The target is the ribonuclease P protein component from Candidatus Wolfebacteria.

Target sequence: MLQKFFRLPIQEWMKDKKSKTIAIKGNFFIVRKRENGKNFSRFGVLASAKVFRGAVKRNRIKRKIFEAIRVSGLCQIPGKDILISVLPVAAGLPEEKIMESLPIILEKI

Starting antibody Fv, with each chain numbered sequentially: VH: EVKLLESGGGLVKPGGSLKLSCTASGITISYYGMSWVRQIPEKRLEWVASIYVKGGSSYPDSVAGRFTISRDNVRNILYLQMSSLRSEDTALYYCARYADFDYWGQGTLVTVSS VL: DIVMTQAAFSNPVTLGTSASISCRSTKSLVDDDGDTYLYWYLQKPGQSPQLLIYQLSNRFSGVPNRFSSSGSGTDFTLRISRVEAEDVGVYYCAQNLKFPYTFGGGTKLEIK

Predicted starting complex, target first:
Amino acid sequence: MLQKFFRLPIQEWMKDKKSKTIAIKGNFFIVRKRENGKNFSRFGVLASAKVFRGAVKRNRIKRKIFEAIRVSGLCQIPGKDILISVLPVAAGLPEEKIMESLPIILEKI
Amino acid sequence: EVKLLESGGGLVKPGGSLKLSCTASGITISYYGMSWVRQIPEKRLEWVASIYVKGGSSYPDSVAGRFTISRDNVRNILYLQMSSLRSEDTALYYCARYADFDYWGQGTLVTVSS
Amino acid sequence: DIVMTQAAFSNPVTLGTSASISCRSTKSLVDDDGDTYLYWYLQKPGQSPQLLIYQLSNRFSGVPNRFSSSGSGTDFTLRISRVEAEDVGVYYCAQNLKFPYTFGGGTKLEIK
Repeated sequence: MLQKFFRLPIQEWMKDKKSKTIAIKGNFFIVRKRENGKNFSRFGVLASAKVFRGAVKRNRIKRKIFEAIRVSGLCQIPGKDILISVLPVAAGLPEEKIMESLPIILEKI
Repeated sequence: EVKLLESGGGLVKPGGSLKLSCTASGITISYYGMSWVRQIPEKRLEWVASIYVKGGSSYPDSVAGRFTISRDNVRNILYLQMSSLRSEDTALYYCARYADFDYWGQGTLVTVSS
Repeated sequence: DIVMTQAAFSNPVTLGTSASISCRSTKSLVDDDGDTYLYWYLQKPGQSPQLLIYQLSNRFSGVPNRFSSSGSGTDFTLRISRVEAEDVGVYYCAQNLKFPYTFGGGTKLEIK
């Protein structure tokens, strides 16, 4: 699991309407990034009830995404707050299929 | 089936340079952080470099400014460029996968001696 | 830097009995979510290190269930039930909570 120090407080992200946001879209994810001025990057994950109806499923996919971020070392790279959202097209797909596309979009951040 | 194989170790004089390679198979290293870890014979292990998916790298103070980790993602090869070598850099050098060191190579020996 | 400390030797053990290996850290390895970033590695004679335990108590794939690990934020124990001849080697604890990532000095397990 990614350390809390590297996790983006999503409430703070949602309240900030002024920061410039760059979006990158992949097959099952959209990644939004902002500058944060820190010596490291933070990651948040959105898996809405519209995509995953059960809380257990939402929490399990979030943990898998955070684990992939942890072993990538992306949090060690300075300056970005990054929000990863699972797209509605992923609804009903096996988690393994969704997760196969994650490394590809992580390389683009 | 994951295999990591180091090469390029040898004898070098203090102040010299050496470049190590780690050839990977059974994994795509561009998807992960990768690391070098060294072991002085019969002494503890020491982390010496990590490289991350989008680039970027980290080093302990003992090697910062002297060692450079890099990789060729097309050929699936990890590198360690060592410069300004000192006798205390004498060690067996392993490549390993960041952050858990769940895969290790066999190591390549670097000896720094007059 | 977080210093990891181990005794260099354990008492020699009889095959089929239990062994314990201790490790201490100078700082807590527990993060804000309560996860503990303690790792155990085994280096068998003539081999490279191999991961046994990740994040305090989780056995890595293929590691027998006779290996277990527990501890507090700074005091950790690796336990090996029913020690086998293949368990001979040096056991290292390590932390990856904060850079620089650090290893203990290793504890050699010997069979009587």

All structures and binding effects here are computed rather than measured, and may be mistaken.

The first variant carries heavy G56→Y, heavy S58→E and light G34→R, and is predicted to associate with the target more readily than the starting antibody. In CDR-H2, G56 has no lasting contact, whereas tyrosine lies against target Q76, I77 and P78. Heavy E58 just reaches Q76, and light position 34 stays out of the interface. Meanwhile, heavy Y98 and light F99 lose their contacts with Q76. An aromatic ring covering nonpolar isoleucine and proline is a plausible source of the gain, although no mutation is tested alone. This variant becomes the template, the design on which further mutations are made.

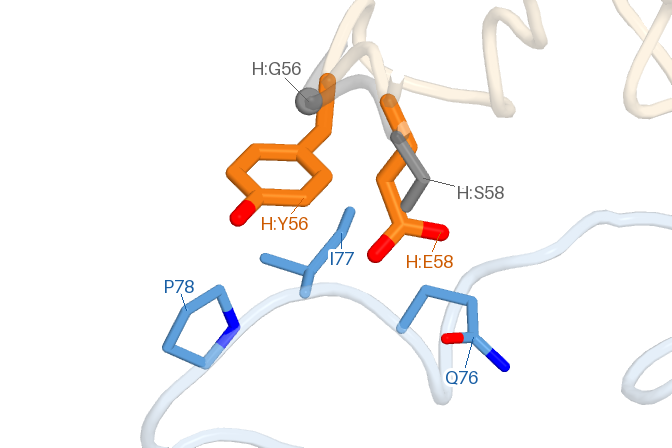
Heavy G56→Y and S58→E beside target Q76, I77 and P78, with old side chains gray, new ones orange and target residues blue. Each close-up shows one of several predicted models, with close polar atoms joined by dashes; the text follows the consensus of the predictions, so the two can differ.

What heavy S30→L, light Y37→N and light L97→Q produce is much weaker predicted binding. Heavy position 30 trades a hydrogen bond to target E107 for simple packing. Light Y37 bonds to the backbone of target M1 and rests against Q3, while the backbone of light L97 bonds to Q3. Their replacements only graze Q3. Losing these polar anchors probably explains the drop, and the template stays.

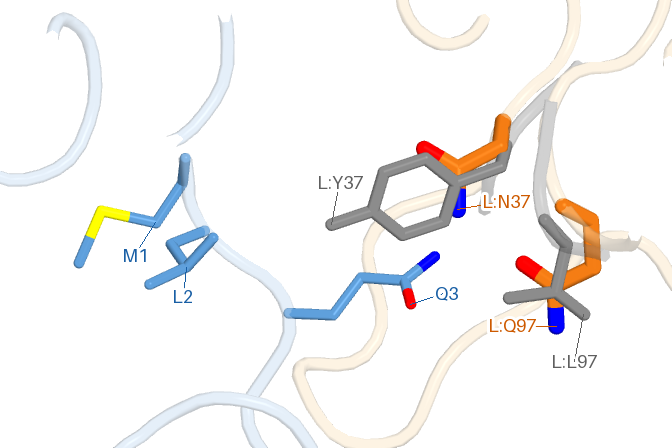
Light Y37→N and L97→Q near target M1, L2 and Q3.

If you make heavy V53→L, light N96→A and light F99→P, predicted binding goes up. Heavy L53 keeps valine's backbone hydrogen bond to target S72 and its packing against S72, L74 and E107, and also reaches L106. Neighbouring heavy K54 shifts from target L74 and E107 toward I77. Light A96 and P99 make only glancing contacts. The longer leucine may fill a hydrophobic patch more fully, though the light mutations could also help by shaping CDR-L3. All three enter the template.

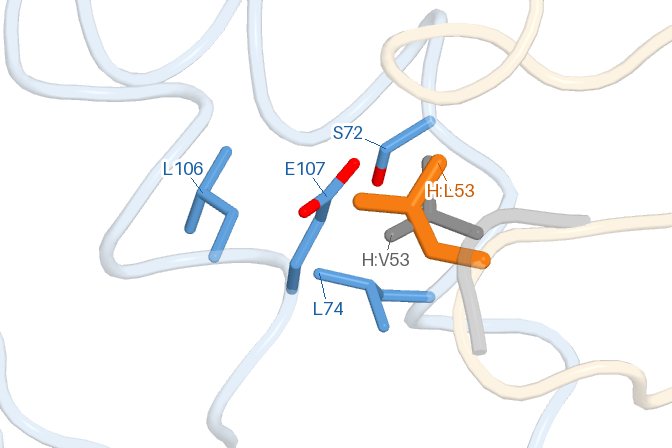
Heavy V53→L among target S72, L74, L106 and E107.

The heavy Y31→H variant is expected to bind about as well as the template. Either ring sits against target P103, which suggests that this CDR-H1 contact does not depend on tyrosine's hydroxyl. The template keeps tyrosine.

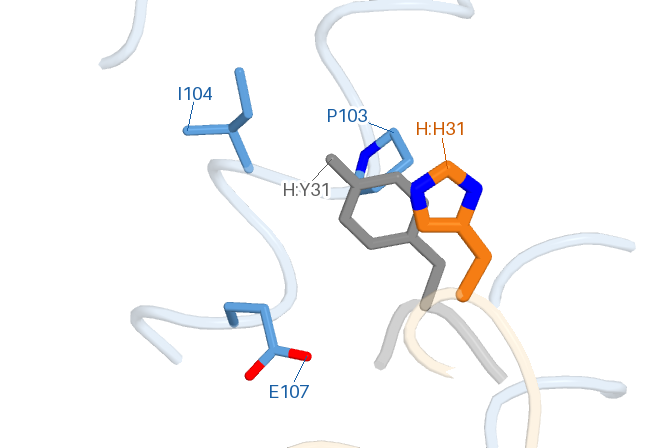
Heavy Y31→H beside target P103, I104 and E107.

Light D31→Y, compared with the template, produces far looser modelled binding. This CDR-L1 aspartate fits against target Q3 and K4 and hydrogen-bonds to the K4 backbone. Tyrosine gives all that up for contact with target F5. A short carboxylate is well suited to accepting a backbone hydrogen bond, and aromatic packing apparently cannot make up for it. Aspartate stays.

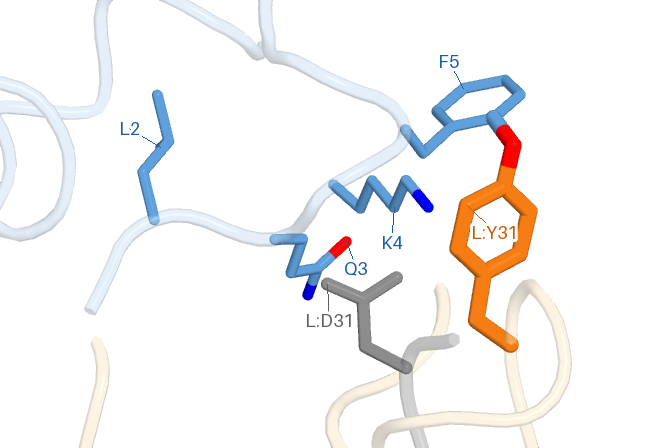
Light D31→Y with target L2, Q3, K4 and F5.

Once heavy L53→A is made, the antibody is predicted to grip the target more loosely than the template does. The backbone bond to target S72 survives, but alanine packs only against L74, letting go of S72, L106 and E107. New polar contacts from heavy G33 and light D33 evidently do not compensate. This single mutation argues that hydrophobic bulk matters here, and leucine is retained.

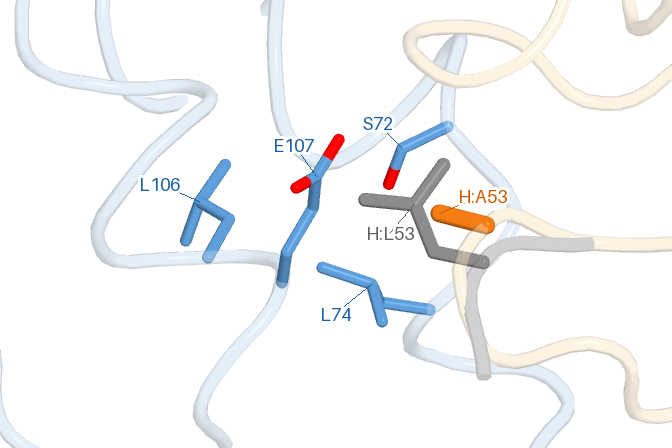
Heavy L53→A among target S72, L74, L106 and E107.

With heavy T28→N, S57→T and A99→G, the variant is computed to associate less readily than the template. Heavy positions 28 and 57 have no stable contact before or after, and position 99 only brushes target R70 either way. The contacts do not explain this loss, and the mutations are dropped.

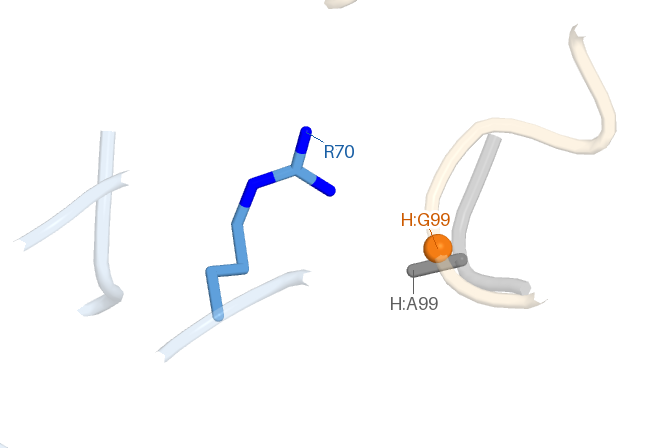
Heavy A99→G near target R70.

Heavy Y98→E, light Y39→I and light L97→F together yield weaker predicted binding. In the template, heavy Y98 lies against target V71 and G73, light Y39 grazes R70, and light L97 bonds to Q3. The variant docks differently: heavy E98 meets target I22 and forms salt bridges with K33 and K80, light F97 meets K25, and light I39 has no steady partner. New salt bridges need not mean improvement when the old fit is lost. The template is unchanged.

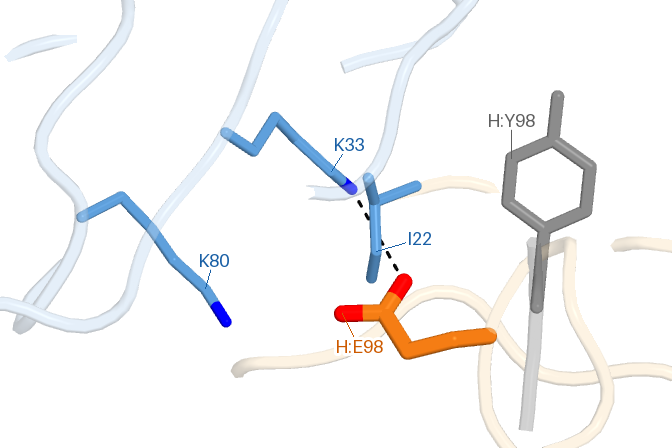
Heavy Y98→E with target I22, K33 and K80, the old binder laid onto the new pose.

If you introduce heavy D100→Y, light D31→L and light Y39→T, modelled binding goes down. Heavy D100, in CDR-H3, forms a salt bridge with target R70 but sits near the like-charged E67. Tyrosine hydrogen-bonds to E67 and sacrifices the bridge. Light L31 keeps contact with target Q3 but loses K4, and light T39 no longer reaches R70. Heavy Y32 and G33 also lose hold of target V71. Relieving the repulsion seems not to repay these combined losses, so the template stands.

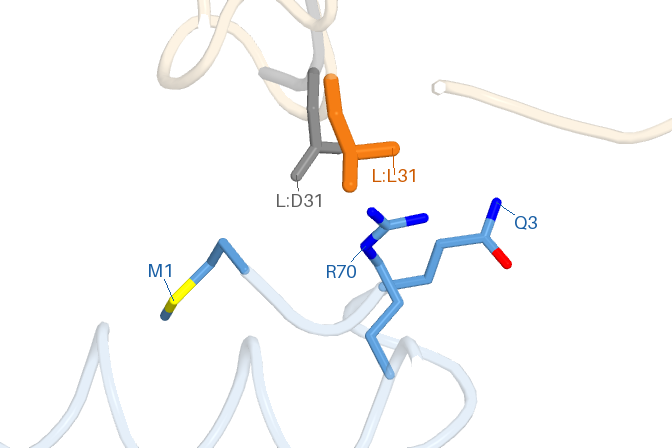
Light D31→L with target M1, Q3 and R70, the old binder laid onto the new pose.

The variant with heavy Y31→F, Y32→R and L53→I is expected to bind worse. Little changes at the interface: heavy F31 touches target P103 and now E107, heavy R32 still meets V71, and heavy I53 keeps leucine's contacts except E107. A charge beside valine or a β-branched side chain might fit poorly, but the contacts do not settle the cause. None is kept.

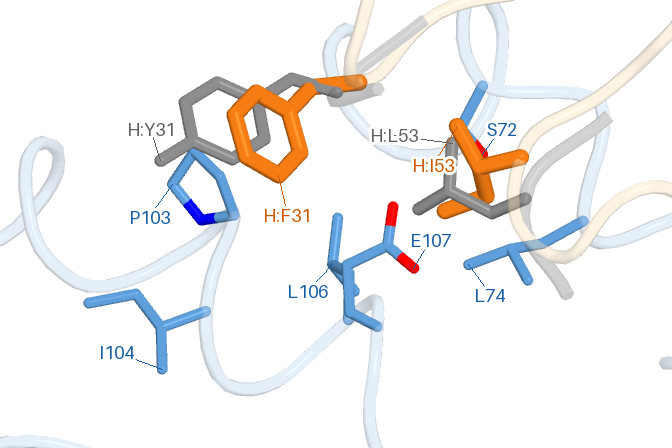
Heavy L53→I and Y31→F with target S72, L74, P103, I104, L106 and E107.

Heavy L53→V, heavy E58→N and light D32→W, set against the template, produce far looser predicted binding. Valine falls short of target L106, and asparagine loses the faint touch on Q76. Tryptophan still lies against target K4 but cannot reproduce aspartate's salt bridge to it. Lost charge pairing and reduced hydrophobic reach may both contribute, and the variant is set aside.

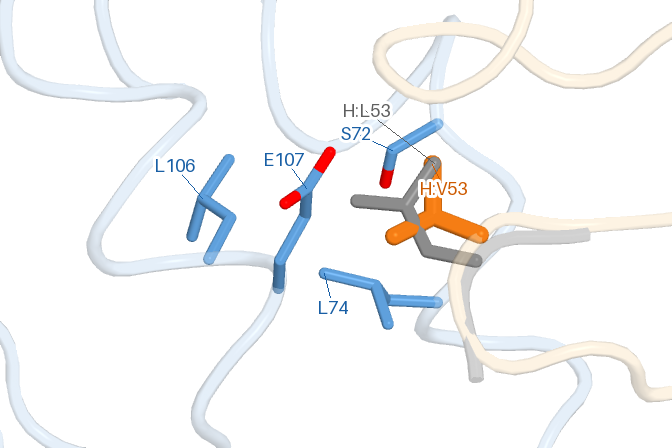
Heavy L53→V among target S72, L74, L106 and E107.

Once heavy G33→D, heavy Y56→N and light L97→F are made, the predicted grip is far looser than the template's. The variant cannot be placed reliably, so we can reason only from the old contacts. Heavy G33 bonds backbone to backbone with target V71, where an added side chain could crowd the fit. Asparagine would offer target I77 and P78 less surface than heavy Y56 does, and phenylalanine might disturb the bond from light L97 to Q3. We keep the template.

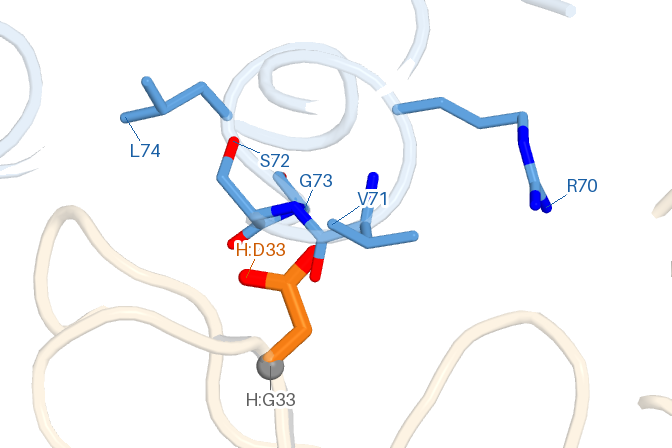
Heavy G33→D near target R70 through L74, the variant laid onto the template's pose.

Carrying heavy Y56→E, E58→D and Y98→R, the antibody is predicted to associate far less readily. Its position on the target is again uncertain. In the template, heavy Y56 covers target I77 and P78, heavy E58 skims Q76, and heavy Y98 covers V71 and G73. Charged side chains are probably poor substitutes for rings on those largely nonpolar surfaces. The mutations are not carried forward.

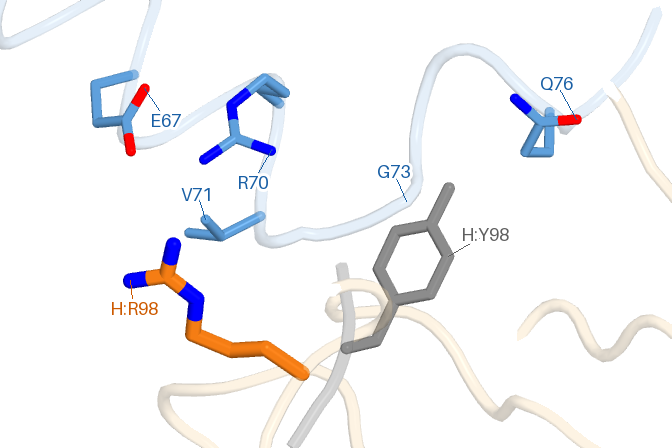
Heavy Y98→R near target E67, R70, V71, G73 and Q76, the variant laid onto the template's pose.

What heavy Y56→N, heavy D100→N and light Y37→H give is much weaker computed binding. No trustworthy docking emerges, so the new contacts are unknown. The mutations remove the ring over target I77 and P78, the charge paired with R70, and the tyrosine that reaches the M1 backbone. Any of these could matter, and the template remains.

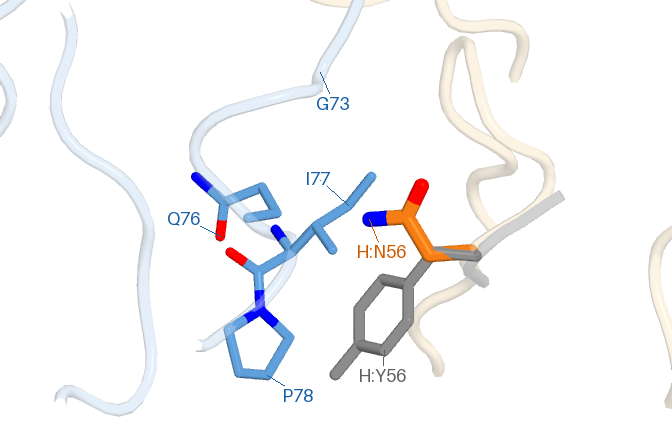
Heavy Y56→N near target G73, Q76, I77 and P78, the variant laid onto the template's pose.

If you make light K98→F, predicted binding rises. This CDR-L3 lysine has no consistent partner, whereas phenylalanine settles against target F5. Hydrogen bonds also appear from heavy E58 to target Q76 and from the light A96 backbone to Q3, and heavy K54 regains L74. Recall that light D31→Y reaches F5 too, but at the cost of existing contacts. Here the ring comes from an unused position, which probably explains the difference. The mutation is kept.

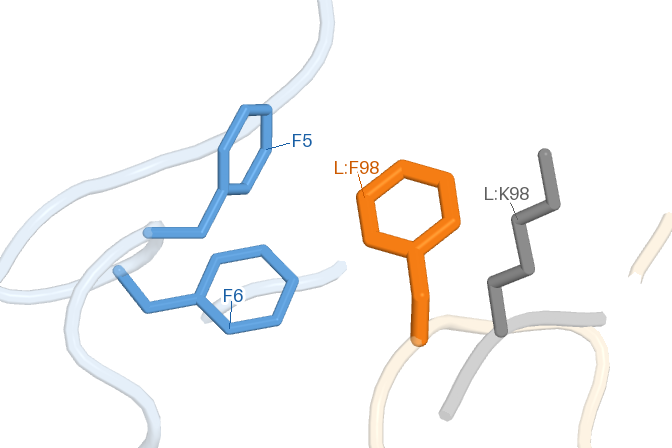
Light K98→F beside target F5 and F6.

The best design overall combines heavy V53→L, G56→Y and S58→E with light G34→R, N96→A, K98→F and F99→P. It is predicted to bind far better than the starting antibody, and its interface is modelled with confidence.

Final sequence: VH: EVKLLESGGGLVKPGGSLKLSCTASGITISYYGMSWVRQIPEKRLEWVASIYLKGYSEYPDSVAGRFTISRDNVRNILYLQMSSLRSEDTALYYCARYADFDYWGQGTLVTVSS VL: DIVMTQAAFSNPVTLGTSASISCRSTKSLVDDDRDTYLYWYLQKPGQSPQLLIYQLSNRFSGVPNRFSSSGSGTDFTLRISRVEAEDVGVYYCAQALFPPYTFGGGTKLEIK

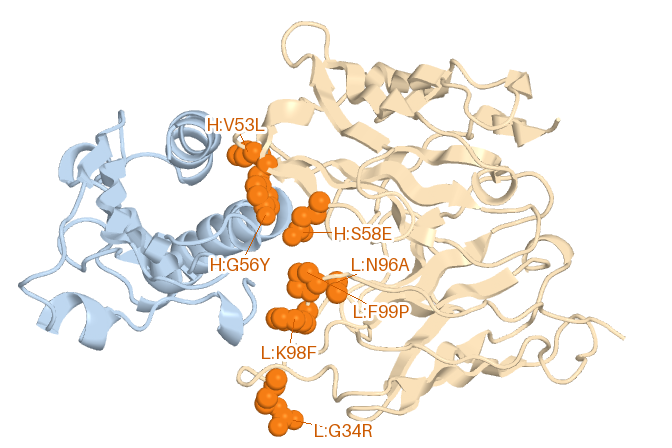
The whole final complex, with the target pale blue, the binder pale orange and side chains that differ from the start as orange spheres.

On the heavy chain, the predictions favor hydrophobic and aromatic side chains along target V71 to P78: leucine at 53 to reach L74 and L106, tyrosine at 56 over I77 and P78, and tyrosine at 98 against G73. They also favor keeping heavy G33 for a close backbone approach to V71 and heavy D100 opposite R70. The evidence for positions 33, 56, 98 and 100 comes only from combined mutations. Heavy 31 accepts tyrosine or histidine.

On the light chain, they favor polar partners for the target's N-terminal segment: aspartates at 31, 32 and 33 facing K4 and R7, tyrosine at 37 for the M1 backbone, and backbone hydrogen bonds from 96 and 97 to Q3. Phenylalanine at light 98 adds aromatic contact with target F5. They disfavor shrinking heavy 53, replacing the heavy 56 and 98 rings with small polar or charged groups, and trading an established hydrogen bond or salt bridge for bulk.